Student: The target is a bacterial DUF2004 domain-containing protein.

Its sequence is: MVSNADEIAKREKAARAAIRHAFGTEEDEFGATLFVSHHIDEIDANYWQAHLGSNKPEPVQILDLLELRSHWGDDGDDGIEVFDFTLPDSVTDYVLSVRFDEAGEVEDISMES

The starting minibinder is: VSRARRYARALRHHLELFARFARRVIRKFRRGPLGRAVIRRFIRSFRFIVRLLRRFLREVRRELQ

Co-folded model of the target and the binder:
Amino acid sequence: MVSNADEIAKREKAARAAIRHAFGTEEDEFGATLFVSHHIDEIDANYWQAHLGSNKPEPVQILDLLELRSHWGDDGDDGIEVFDFTLPDSVTDYVLSVRFDEAGEVEDISMES
Amino acid sequence: VSRARRYARALRHHLELFARFARRVIRKFRRGPLGRAVIRRFIRSFRFIVRLLRRFLREVRRELQ
Repeated sequence: MVSNADEIAKREKAARAAIRHAFGTEEDEFGATLFVSHHIDEIDANYWQAHLGSNKPEPVQILDLLELRSHWGDDGDDGIEVFDFTLPDSVTDYVLSVRFDEAGEVEDISMES
Repeated sequence: VSRARRYARALRHHLELFARFARRVIRKFRRGPLGRAVIRRFIRSFRFIVRLLRRFLREVRRELQ
């Protein structure tokens, strides 16, 4: 039996792995793939230079910048069903949201706001 | 694929999800009050649809130029 903090850490790790594996697949058209393409188009090159050391980011570099903003669930802000990731320094209001099913497996990856 | 088409596809996708989600929310509401997380999800989904629509229209205008 794992603690809630241990489960949160496990799920964050799983969410990050799922994001990386999903990127570029047809099934991820509205998830990480949309998040990356949108932000490459919209964010100033100076941001990428400051955070990545390059004004031409590769998708994997952007995925590595993701920060967990929050986790929540249907019953409250302490839930572990949804994990919202975003980019540092509040450069965007969008999130990349990962949702887990009842079995604890990743069910959905979606760009949201 | 064009940027306009990208956001049109995303918009259509989220409208379909919203319709299914809204039916579930209405059904749940008949049985009792909605929880905060359900309301948060409903508002978040709607806000994202609005942002996708605005993005889609912006890209359409750019392509007409």

Every structure and binding effect here is a computed prediction, with nothing measured. What happens when the binder takes V38N and R44H together?

Tutor: The pair is predicted to weaken binding greatly. In binder helix 2, R44 lies against target W72, E112 and S113, forms salt bridges with D84 and E112, and hydrogen-bonds to S97. Binder V38 only grazes target D74. The variant has no reliable pose. Shorter, mostly neutral histidine probably suits this acidic patch poorly, though neither swap is isolated.

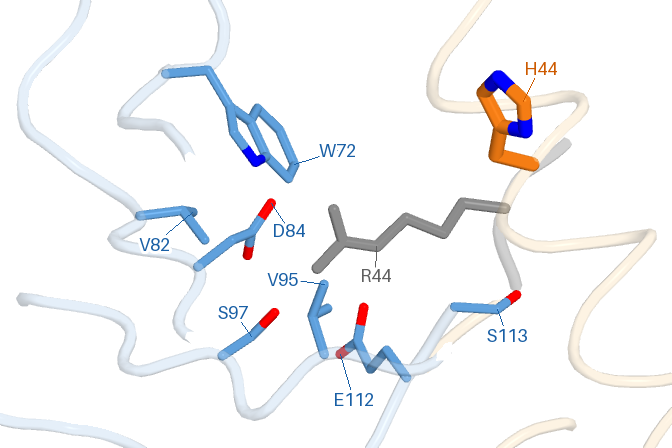
Binder R44H near target W72, D84, S97 and E112, with the old side chain gray, the new one orange and target residues blue. These views use one predicted model apiece and draw its polar contacts as dashes; the text follows the consensus of the predictions, so the two can differ.

Student: What about R41Y?

Tutor: It is also predicted to weaken binding sharply. R41, in helix 2, rests on target W72 and pairs with D74, despite the like charge of target R99 nearby. Tyrosine gives no dependable placement, suggesting that a ring cannot replace the charge.

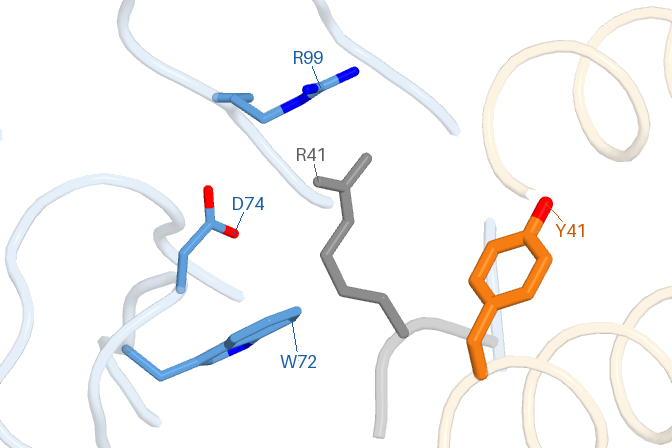
R41Y overlaid on the earlier pose, with target W72, D74 and R99.

Student: And R51D?

Tutor: Much weaker binding is predicted, with no settled pose. R51, in helix 2, leans on target Y94 and S113. Aspartate probably lacks the reach and may be repelled by nearby target D93.

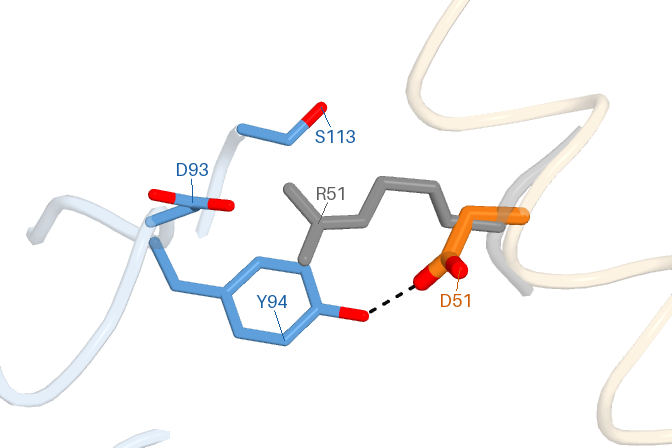
R51D beside target D93, Y94 and S113.

Student: How does F48H fare?

Tutor: It is expected to weaken binding severely. From helix 2, F48 nestles among target Y94, M111, E112 and S113. Histidine's smaller, polar ring may fit there poorly, but the pose is too uncertain to tell.

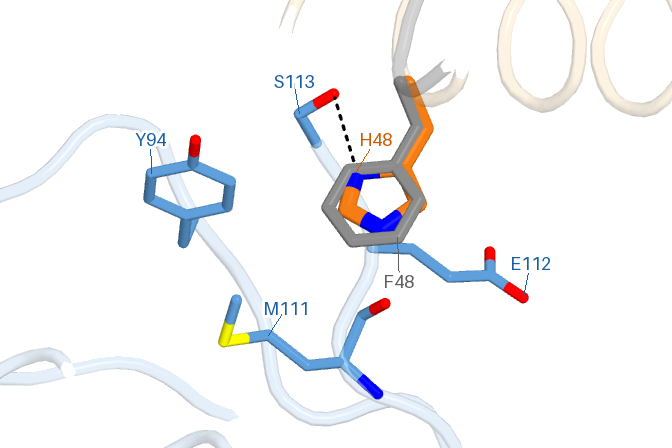
F48H among target Y94, M111, E112 and S113.

Student: What if L15Q accompanies R51D?

Tutor: Predicted binding weakens greatly, again without a reliable pose. L15, in helix 1, has no lasting target contact. R51D alone already does comparable damage, so the effect of L15Q is unclear.

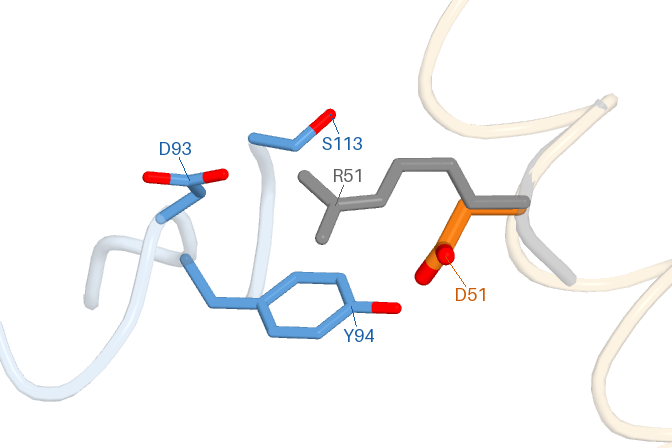
R51D overlaid on the earlier pose, with target D93, Y94 and S113.

Student: What does L17K do?

Tutor: It is predicted to strengthen binding, and this variant replaces the start as the current lead. Leucine at this helix 1 position makes no steady contact, whereas lysine forms a salt bridge with target D108. A long, positive side chain plausibly suits that acidic strand.

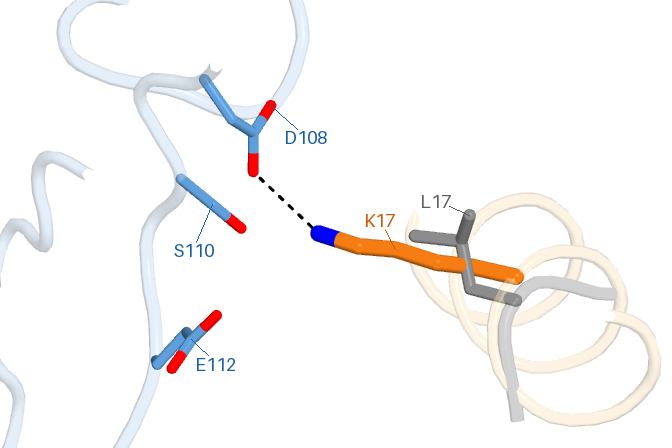
L17K near target D108, S110 and E112.

Student: And R51W on that lead?

Tutor: The swap is predicted to weaken binding greatly. In the current lead, R51 pairs with target D93 while touching Y94 and S113. Tryptophan leaves no trustworthy pose. Since aspartate also fares badly, the site seems to want both reach and positive charge.

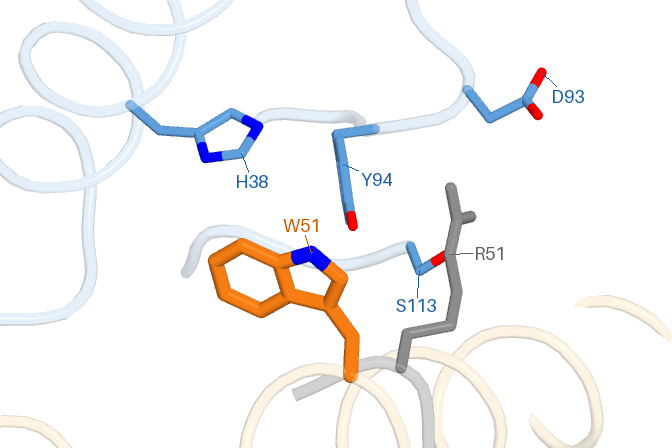
R51W with target H38, D93, Y94 and S113.

Student: What about R55L?

Tutor: This is predicted to strengthen binding greatly, so it joins L17K in the current lead. R55, in helix 2, forms a salt bridge with target E42. Leucine instead rests against target H38, and binder R47 gains a hydrogen bond to the backbone of target S113. Nonpolar contact with the histidine ring may be worth more than the ion pair.

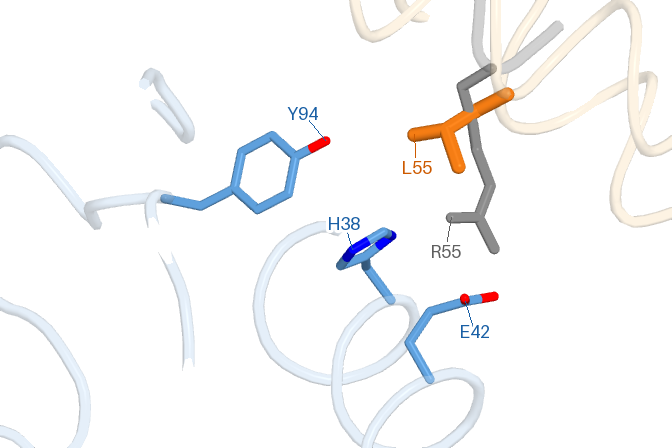
R55L near target H38, E42 and Y94.

Student: How do A10W and R36N do together?

Tutor: They are expected to weaken binding substantially. A10, in helix 1, sits on target F30, and tryptophan reaches L34, Y94 and M111 too. However, binder R3 loses target D41, and binder R6 loses target L34. R36N also removes a salt bridge to target D77. The bulky ring may pry helix 1 away, but either swap could be responsible.

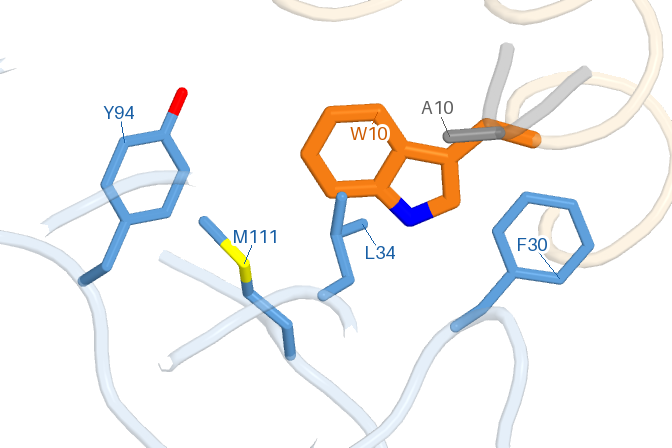
A10W among target F30, L34, Y94 and M111.

Student: And G35T?

Tutor: Predicted binding is essentially unchanged, so the current lead stays. Glycine in the binder's loop makes no steady contact, while threonine hydrogen-bonds to the backbone of target D74. That alone is apparently too little to matter.

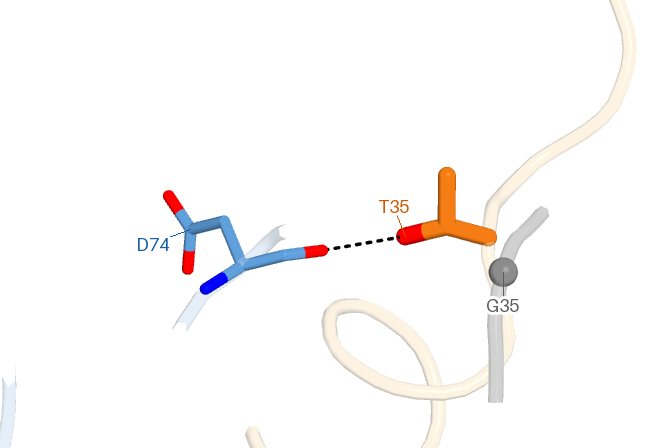
G35T beside target D74.

Student: What about P33R?

Tutor: It is predicted to leave binding about the same and is not kept. Neither residue at this loop position holds the target. Gains and losses elsewhere may cancel: target E112, for instance, trades its salt bridge with binder R44 for one with K17.

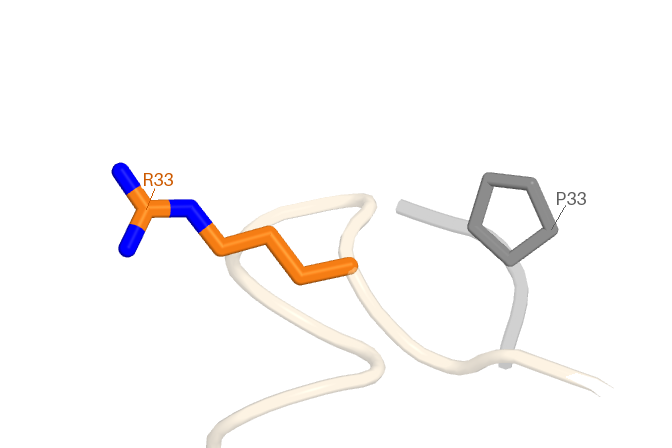
P33R with the old binder overlaid on the new pose and no target residue close enough to draw.

Student: How does A10L fare?

Tutor: It is predicted to weaken binding sharply. Leucine touches target L34 as well as F30, but the binder shifts, separating its R3 from target D41 and its R6 from target L34. This lone swap suggests that helix 1 needs a small residue here to seat properly.

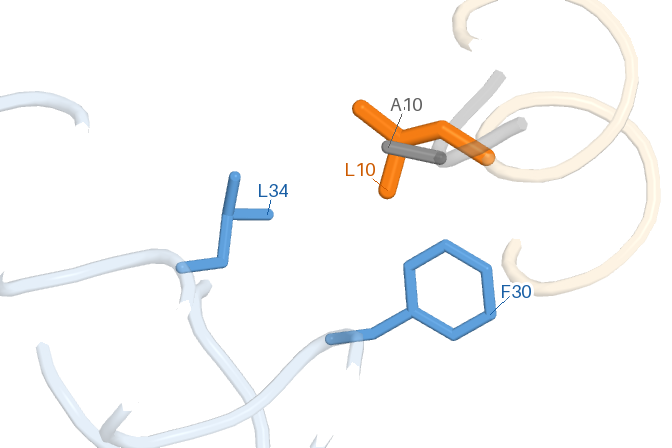
A10L against target F30 and L34.

Student: And Y7F with R40E?

Tutor: Much weaker binding is expected. In helix 1, Y7F removes the hydroxyl and the hydrogen bond to target H38. In helix 2, R40E loses contact with target W72 and the salt bridge to D77, and the pose moves. Glutamate may be repelled by that acidic loop, though the swaps' effects cannot be separated.

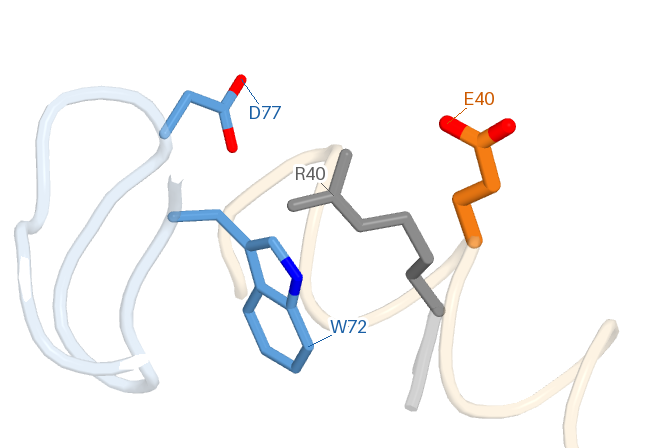
R40E near target W72 and D77.

Student: What about R40A with F48Q?

Tutor: Binding is predicted to hold about level, and the current lead stands. Alanine gives up target W72 and D77. Glutamine stays against target Y94, E112 and S113 and hydrogen-bonds to the M111 backbone and to S113. These bonds may compensate for the lost ring in a way histidine cannot. Binder R40 seems dispensable, at least in this pairing.

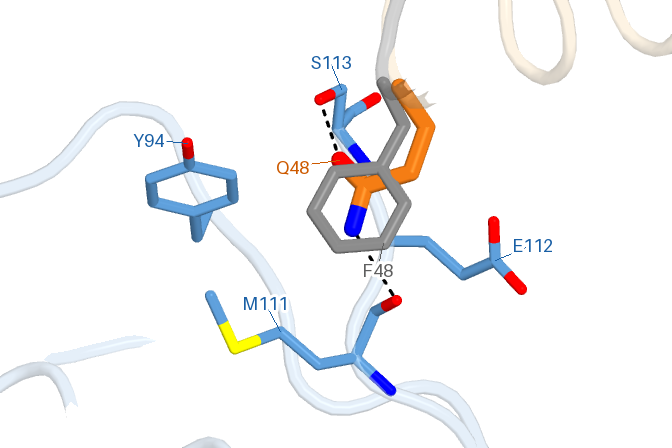
F48Q among target Y94, M111, E112 and S113.

Student: What does H13I do?

Tutor: It is predicted to weaken binding. Both side chains lie against target F30 from helix 1, so the contacts do not explain the drop. Perhaps a flat ring meets phenylalanine better than a branched chain does.

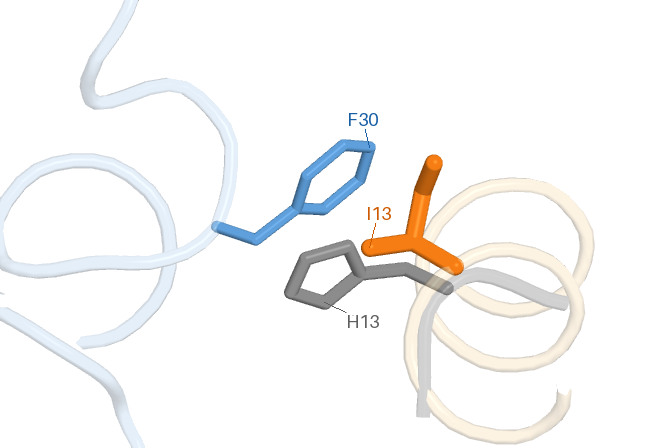
H13I beside target F30.

Student: And A10Q with K17Q?

Tutor: Together they are expected to weaken binding greatly. Binder Q10 reaches target F30 and L34, while binder R6 loses target L34 and S37. K17Q removes the salt bridge to target D108. Both crowding and lost charge could contribute.

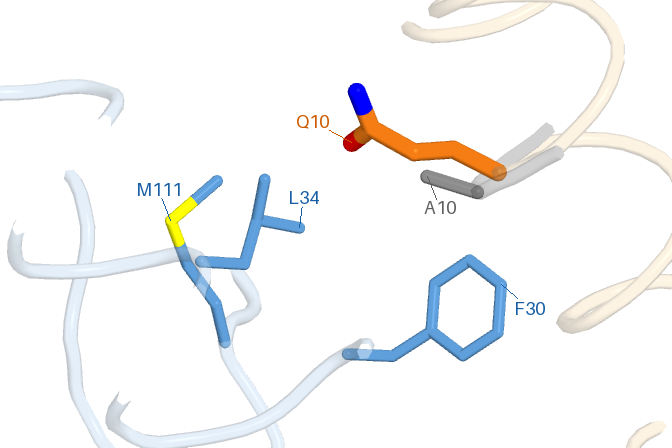
A10Q near target F30, L34 and M111.

Student: How about R61A?

Tutor: No appreciable change in binding is predicted, and the swap is not carried forward. Neither arginine nor alanine engages the target from this spot late in helix 2.

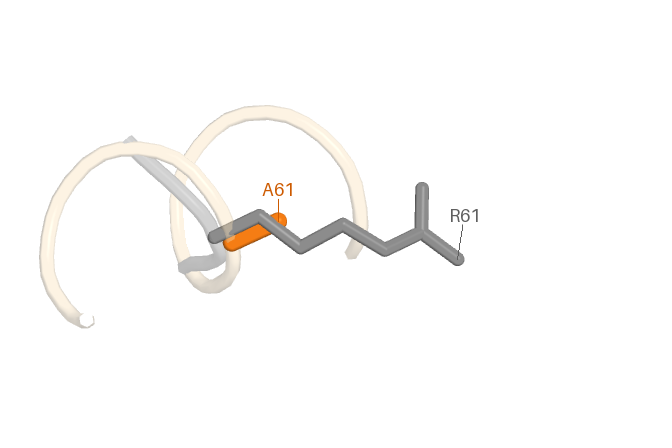
R61A, with no target residue close enough to draw.

Student: What happens with P33R and G35T combined?

Tutor: The pair is predicted to strengthen binding and enters the current lead, although neither swap helps alone. R33 still has no steady target contact, while T35 hydrogen-bonds to the backbone of target D74 and touches D75. Binder H14 gains a hydrogen bond to the backbone of target M111, and binder K17 adds target S110 and E112, though binder R40 leaves target W72. The altered loop may let the helices settle differently.

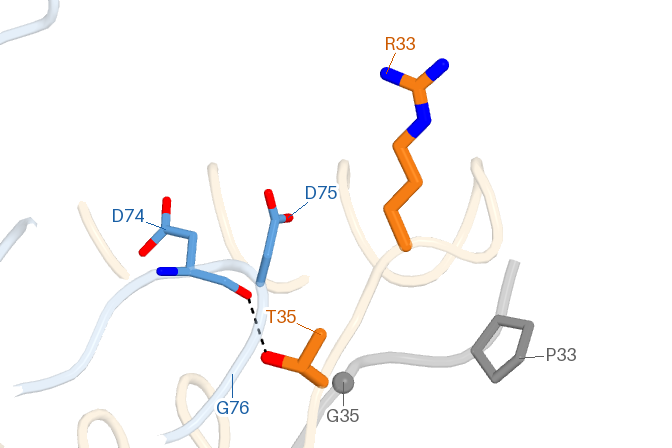
G35T and P33R with target D74, D75 and G76.

Student: And S45P?

Tutor: It is predicted to weaken binding. Binder S45 only brushes target E112, and proline makes no steady contact. Binder R44 regains target W72, D84 and S97, but binder H14 and K17 lose their hydrogen bonds to target M111 and S110. Proline probably distorts helix 2, with effects that spread to helix 1.

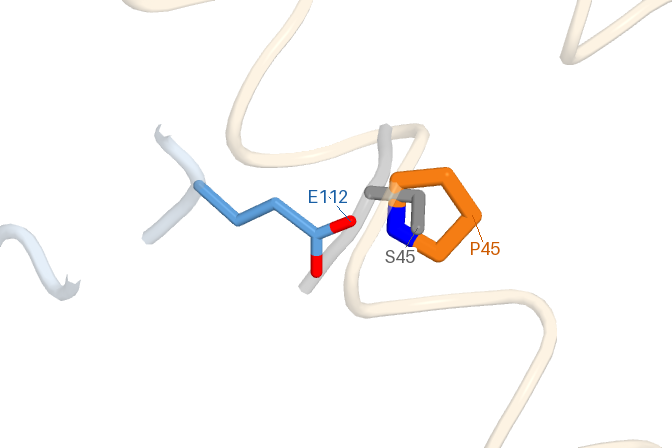
S45P near target E112.

Student: Which variant is best overall?

Tutor: The one carrying L17K, P33R, G35T and R55L, which has a confidently modelled interface and is predicted to bind far more strongly than the start.

Its sequence is: VSRARRYARALRHHLEKFARFARRVIRKFRRGRLTRAVIRRFIRSFRFIVRLLRLFLREVRRELQ

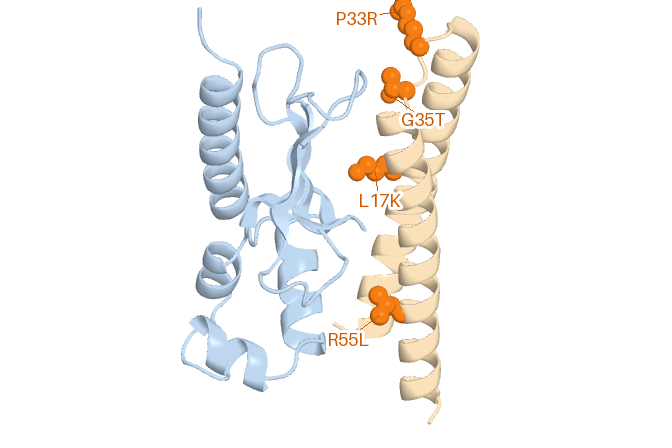
The whole final complex, with the target pale blue, the binder pale orange and side chains that differ from the start as orange spheres.

Student: So what does this target want from a binder?

Tutor: The predictions favor long, positive side chains facing its acidic surface: binder K17 at target D108 and E112, and binder R51 at target D93. They also favor arginine at binder position 41, which in the best variant takes over R44's contacts with target W72, D84 and S97.

Alongside those charges, they favor close packing: small A10 and the ring of H13 on target F30, and leucine at 55 on target H38. Binder F48 fits against target Y94 and M111, with glutamine tolerated there when paired with R40A. In the binder's loop, R33 and T35 are favored together.

They argue against bulk at binder position 10, isoleucine at 13, histidine at 48, proline at 45, and removing the positive charge at 41 or 51. Extra contacts at one position appear to help only if the rest of the binder stays well seated.